Editing a Minibinder Against a Fungal Thioesterase Domain

The target was a thioesterase domain-containing protein from Xylariaceae, and the binder was an 86-residue miniprotein. All structures and binding changes described here were computed, and none was measured in the laboratory.

Target sequence: MHGGCISTVFDICTTFPLQMISRPGFWQYGGVSRTLNVTYLRPVRVGTTVDIECEVVHAGQRLSSLRGVMRAATTDGTEGPVLAICEHNKANTDPPAPKL

Starting binder: SGLKIIITIELDEDSGDIASFFKKIKIRVVLPGEEGEVELVSNNLELLTEALKEIYEVRKTAKSAEEYREKSAEIIERLYEKVENQ

Predicted complex (target, then binder):
Amino acid sequence: MHGGCISTVFDICTTFPLQMISRPGFWQYGGVSRTLNVTYLRPVRVGTTVDIECEVVHAGQRLSSLRGVMRAATTDGTEGPVLAICEHNKANTDPPAPKL
Amino acid sequence: SGLKIIITIELDEDSGDIASFFKKIKIRVVLPGEEGEVELVSNNLELLTEALKEIYEVRKTAKSAEEYREKSAEIIERLYEKVENQ
Repeated sequence: MHGGCISTVFDICTTFPLQMISRPGFWQYGGVSRTLNVTYLRPVRVGTTVDIECEVVHAGQRLSSLRGVMRAATTDGTEGPVLAICEHNKANTDPPAPKL
Repeated sequence: SGLKIIITIELDEDSGDIASFFKKIKIRVVLPGEEGEVELVSNNLELLTEALKEIYEVRKTAKSAEEYREKSAEIIERLYEKVENQ
């Protein structure tokens, strides 16, 4: 599978938990990627099923750090081998919150 | 911070259109937690996102594990009804 496709999957999937915690004034529009670093450990074949563990490591007012781990999915409930990992840093695009 | 979810997808190389890619497969999302795991399956990313946001709010405000599970089940049922009616 093309490496650019894997990075696009990570881009979207790792942003998903950030969108879950978003609200007006806090990552409402999902921000923009500043870095997206993918480490390919094993081949990822077209048509395979993967489990992507997606974590918000930190989400501040301006910057966020997201992490992804892609594993081969298994049919027996066991944890499959790690295929790729991702470090994804984003910048918030919301207007600054007003001071109280 | 520290929110972690597990997304299960089938990879398809014919996905220059990312929205089309996610619509072609079922997306399974697992939200782990001390009050228990919540699992949702949908091919509608927008509805899935909204349901998960609702469940995460319930997780933060529920006064008991029973309230969390009950309200989450209601949200999940509404998601599946919306998906089937499209």

In the starting model, the binder's first strand lay alongside a target strand, forming backbone hydrogen bonds from target G47 to V56. Binder K4 and R28 made salt bridges with target E53 and D51, respectively. Beside this pairing, binder L3, I5 and I7 covered a largely nonpolar helical surface formed by target C13, F16, P17, M20 and I21. The binder's first helix met target T8, I12 and C13, while its second lay across target F16 and M20 through S22. Each variant was made from the incumbent, the best design so far, and compared with it.

1. L52Q, in the binder's second helix, gave a predicted loss. Leucine had rested on target F16 and M20, whereas glutamine kept only F16. A polar amide was probably a poor cover for these nonpolar side chains.

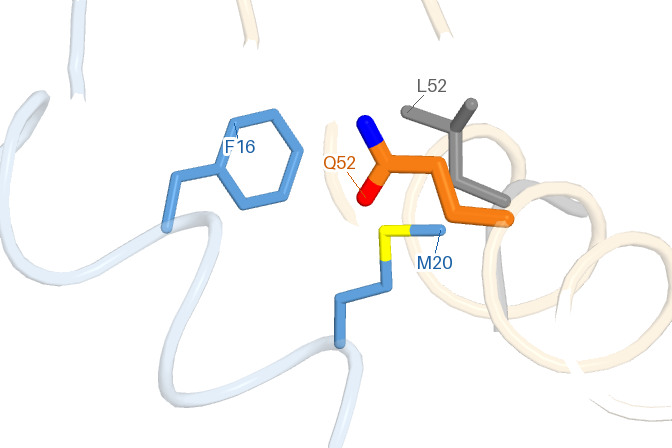
Binder L52Q beside target F16 and M20, with the old side chain gray, the new one orange and target residues blue. Throughout, dashed lines are the polar contacts of just the one model drawn; the description keeps to bonds found in a majority of the models.

2. L3Q with L52Y ranked lower. In the first strand, binder Q3 touched target I21 and V56 but gave up leucine's contacts with P17 and M20. Binder Y52 kept target M20 and lost F16. Either retreat from the nonpolar patch could have been responsible.

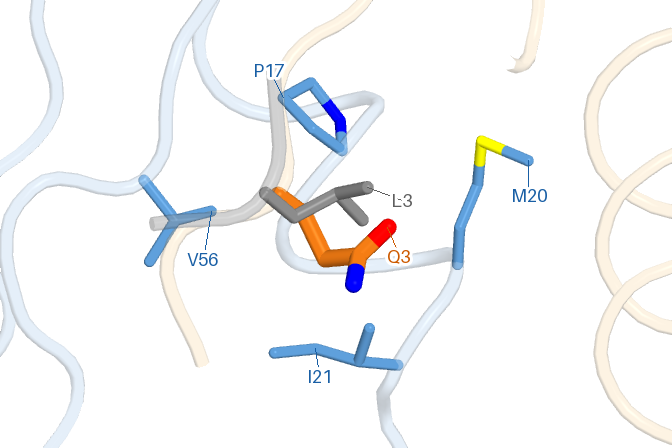
Binder L3Q with target P17, M20, I21 and V56.

3. I5V with L45K was predicted to boost binding greatly, and this variant became the incumbent. The smaller V5 retained target P17, M20 and the backbone bond to C54, but no longer reached F16. In the second helix, binder L45 had grazed target F16, while lysine made no lasting contact. Binder L31 and T49 also lost packing. These losses did not explain the gain, and neither edit could be credited separately.

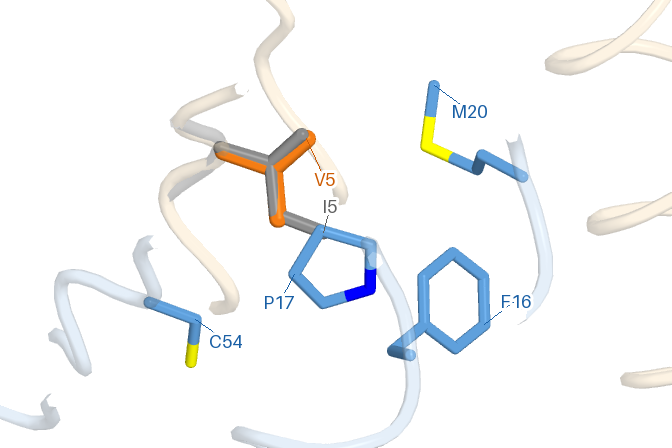
Binder I5V with target F16, P17, M20 and C54.

4. Y80Q, in the binder's third helix, produced a large predicted loss. Neither side chain had a steady hold on the target, yet binder I7 lost target C54 and binder T49 lost target Q19. The tyrosine may have supported the binder's own fold.

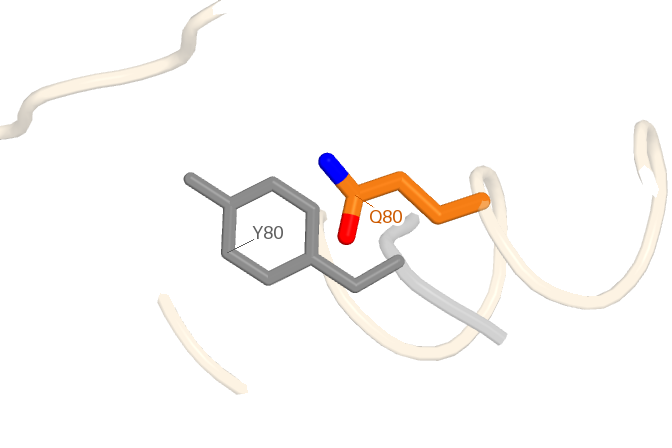
Close-up of binder Y80Q, with no target residue near enough to draw.

5. L52Q, now made on the new incumbent, ranked far lower. The variant could not be placed confidently, so its contacts were unknown. Together with variant 1, this suggested that target F16 and M20 favored a nonpolar partner here.

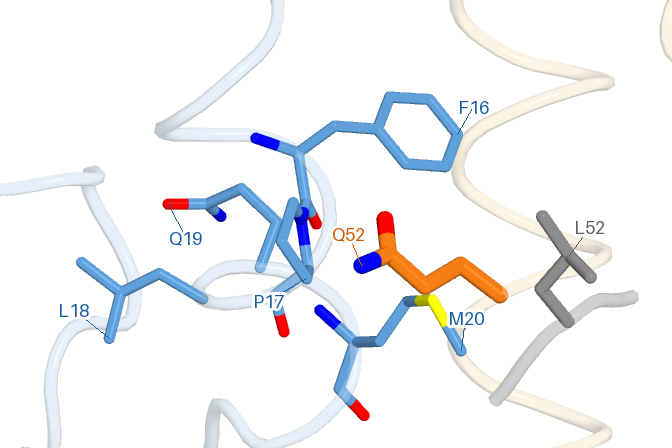
Binder L52Q laid onto the earlier design's pose, near target F16 through M20.

6. I7L with L11Y, both in the first strand, was expected to hurt binding severely. Binder L7 kept all of isoleucine's partners. Y11 still touched target M1 and bonded to the backbone of R45, but lost V50 packing and the backbone bonds to G47 and T48. The ring may have unseated this end of the strand, although the edits were not separated.

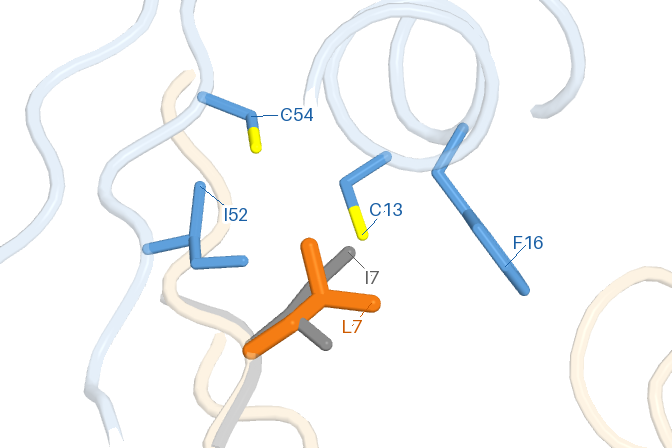
Binder I7L with target C13, F16, I52 and C54.

7. For S20Y, in the binder's first helix, the predicted effect was strongly negative. Serine had made no steady contact, and tyrosine reached target V9. Meanwhile, binder I7, F22 and V29 lost target C54, C13 and F16, respectively. The added bulk may have disturbed existing packing.

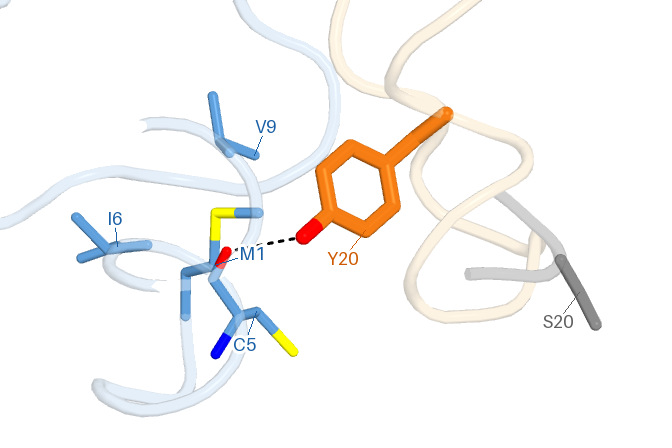
Binder S20Y near target M1, C5, I6 and V9, with the old binder laid onto the new pose.

8. Y68F with Y80Q ranked far lower. Both positions lay in the third helix, without steady target contact before or after. Y80Q alone had already caused a large predicted loss, so little could be concluded about Y68F.

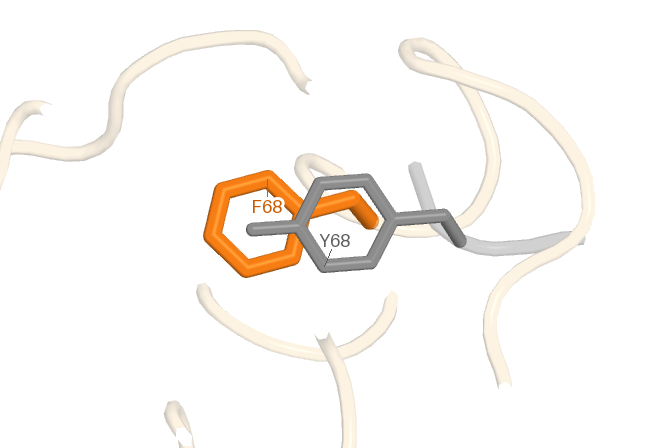
Close-up of binder Y68F, with no target residue near enough to draw.

9. Y56F, in the second helix, was predicted to diminish binding. The ring still lay against target I21 without its hydroxyl, but binder L3 lost its backbone bond to target V56 and binder K4 lost packing with target E55. The hydroxyl's role was unclear and may have been indirect.

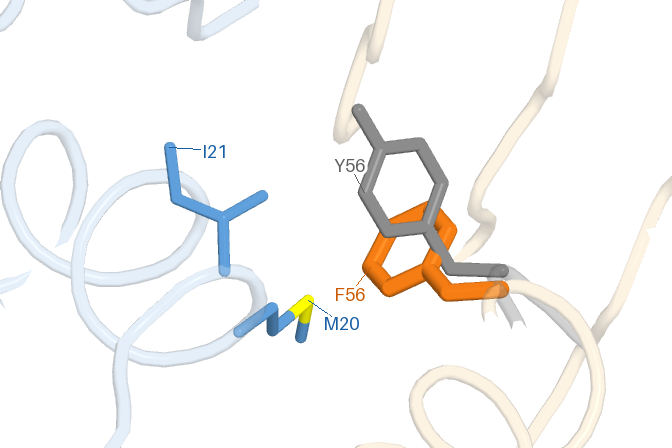
Binder Y56F near target M20 and I21, with the old binder laid onto the new pose.

10. V41M, in the binder's third strand, brought a large predicted loss. Neither residue engaged the target steadily, so direct contacts offered no explanation. Replacing a compact, strand-favoring valine with a longer side chain may have unsettled the binder's sheet.

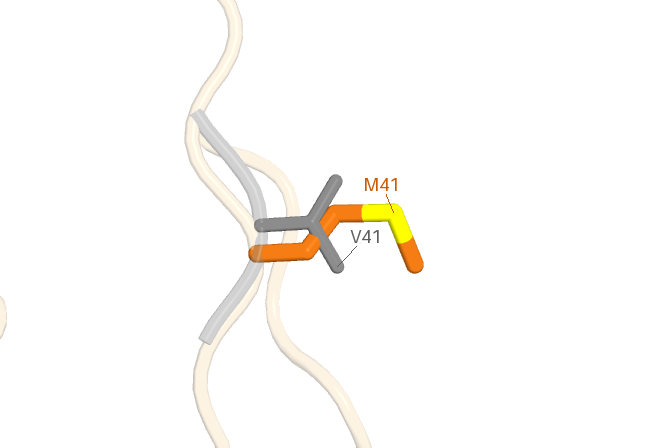
Close-up of binder V41M, with no target residue near enough to draw.

11. I7M was predicted to diminish binding sharply. Methionine kept target C13, F16 and the backbone bond to I52, but missed C54. Isoleucine, branched close to the backbone, may have held the strand and filled this site better than a flexible chain.

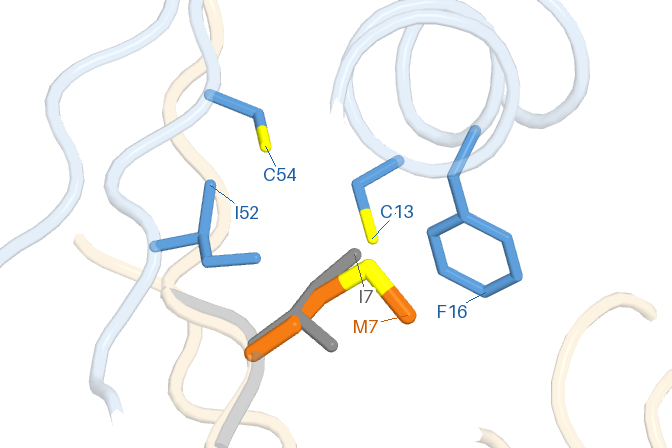
Binder I7M with target C13, F16, I52 and C54.

12. S20Y with K24N, both in the first helix, ranked far lower. Neither position made steady target contact before or after. Tyrosine did not engage target V9 this time, and K24N did not rescue the predicted loss seen with S20Y alone.

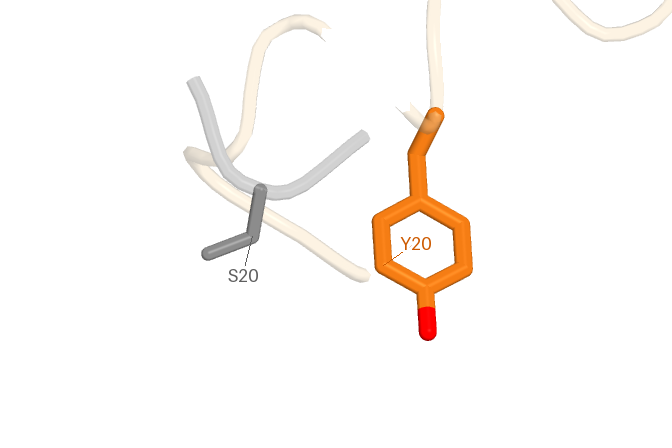
Binder S20Y with the old binder laid onto the new pose and no target residue near enough to draw.

13. The predicted effect of L11I was strongly negative. Isoleucine preserved leucine's contacts and backbone bonds, and added packing with target V44, V46 and T48. However, binder F22 lost target C13 and binder V29 lost target F16. The altered branching may have improved local contact at the expense of the wider fit.

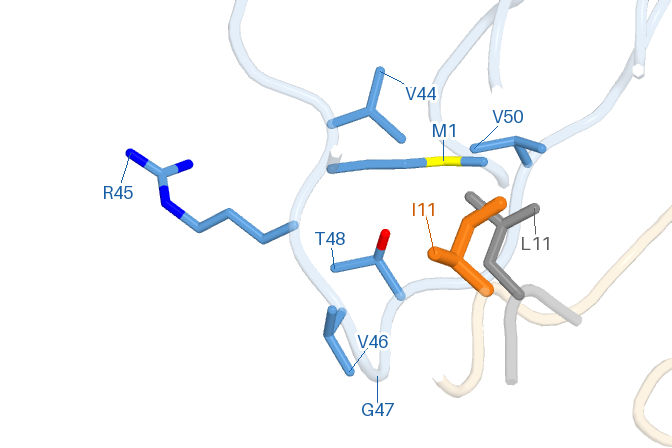
Binder L11I with target M1, V44 through T48, and V50.

14. I6Q, in the first strand, was expected to hurt binding considerably. Isoleucine had only brushed target D51, I52 and E53, whereas glutamine packed against E53 and hydrogen-bonded to it. Binder V5, I7 and F22 lost target M20, C54 and C13, respectively, suggesting that the new bond came with poorer seating of the strand.

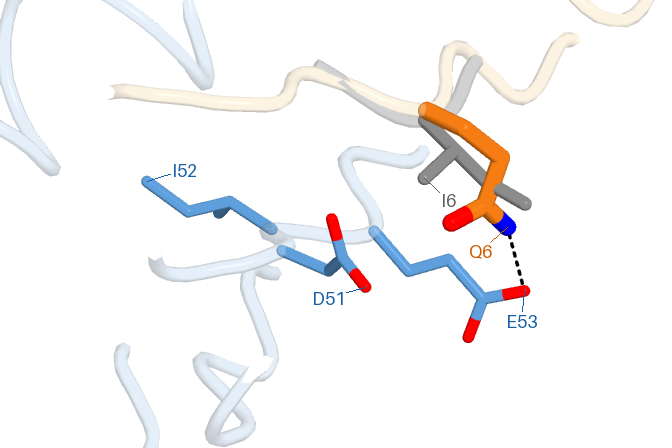
Binder I6Q with target D51, I52 and E53.

15. I6V also gave a large predicted loss. Valine packed against target E53, while binder I7 and F22 again lost target C54 and C13. Since valine is nonpolar and suits strands, polarity alone could not explain both results at this position. Isoleucine's particular size and shape probably mattered.

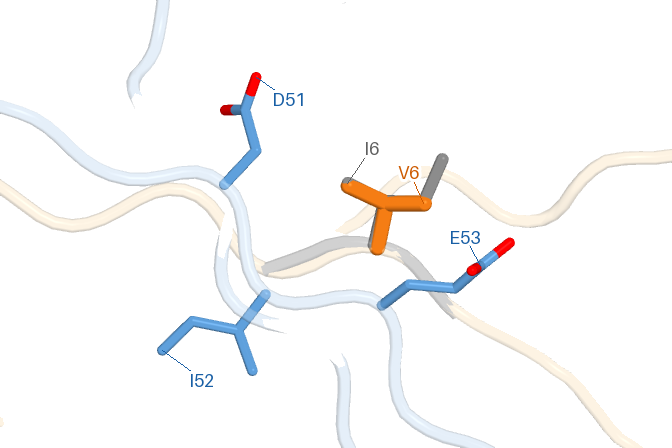
Binder I6V with target D51, I52 and E53.

16. L3F with E13D ranked far lower. Binder F3 kept target P17 and M20 and added I21, but lost the backbone bond to V56. In the loop after the strand, the shorter D13 only skimmed target M1 and V46, where glutamate had packed against V46. Either the bulkier ring or the reduced reach could have contributed.

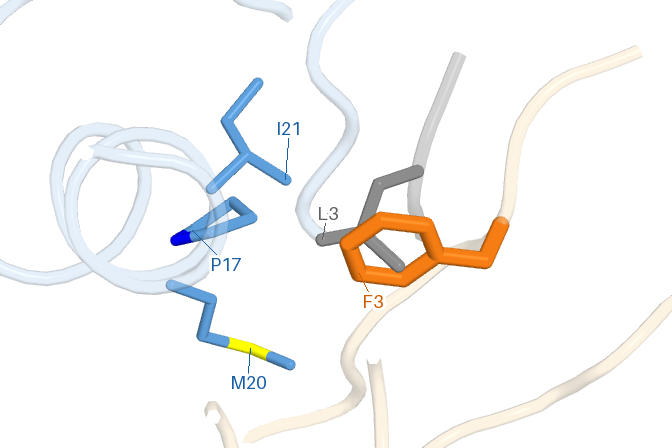
Binder L3F with target P17, M20 and I21.

17. F22K, in the first helix, was predicted to diminish binding. Phenylalanine had covered target V9, I12 and C13, while lysine found no steady partner. A charged, flexible side chain was probably ill suited to this nonpolar surface.

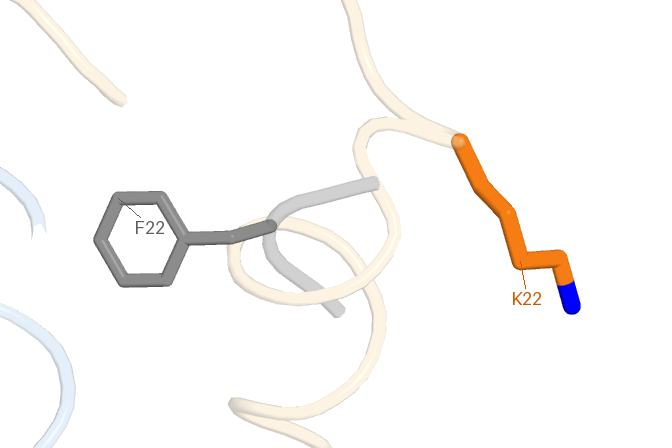
Binder F22K with the old binder laid onto the new pose and no target residue near enough to draw.

18. E10P, in the first strand, gave a predicted gain and became the incumbent. Glutamate had brushed target G47, T48 and T49, and proline brushed only T48 and T49. Binder I9 lost packing with target I52, so contacts did not explain the gain. Proline may have stiffened the backbone between binder I9 and L11, both of which kept their backbone bonds to the target.

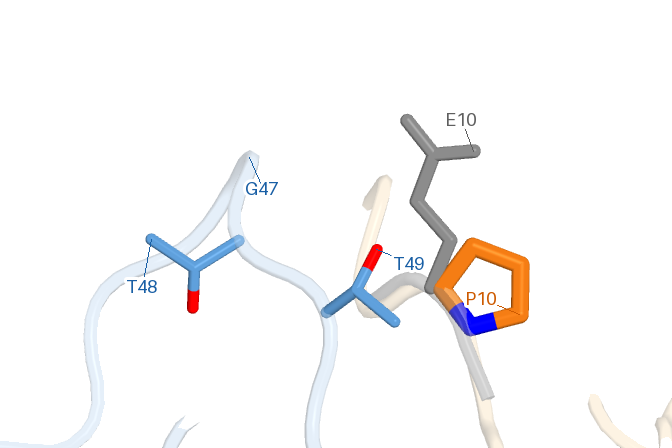
Binder E10P with target G47, T48 and T49.

The best design overall carried I5V, E10P and L45K. It ranked far higher than the start, and its interface was predicted with confidence.

Final binder: SGLKVIITIPLDEDSGDIASFFKKIKIRVVLPGEEGEVELVSNNKELLTEALKEIYEVRKTAKSAEEYREKSAEIIERLYEKVENQ

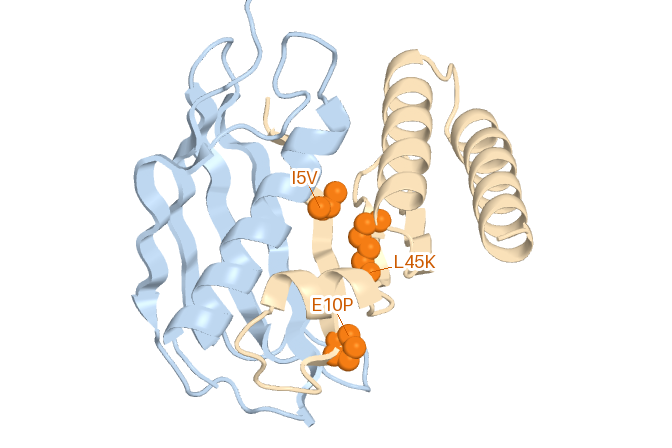
The final complex, with the target pale blue, the binder pale orange and side chains that differ from the start as orange spheres.

Overall, the predictions favored a binder strand paired along target G47 to V56, with backbone bonds from binder G2, L3, V5, I7, I9 and L11. Binder K4 and T8 supplied polar partners for target E53 and D51. Proline was favored at binder position 10, and valine at 5 together with lysine at 45.

On the target's helical surface, the predictions favored well-fitted nonpolar side chains: binder L3 and V5 over target P17 and M20, I7 against target C13, F16 and C54, F22 on target I12 and C13, and L52 across target F16 and M20. Tyrosine was preferred at binder position 56, beside target I21, and leucine at 11, beside target M1 and V50.

They argued against polar or charged replacements at binder positions 22 and 52, added bulk at 20, and even conservative changes to I6, I7 and L11. Binder V41 and Y80 were best retained despite lacking steady target contact. New local contacts were generally not favored when established packing or strand pairing was lost elsewhere.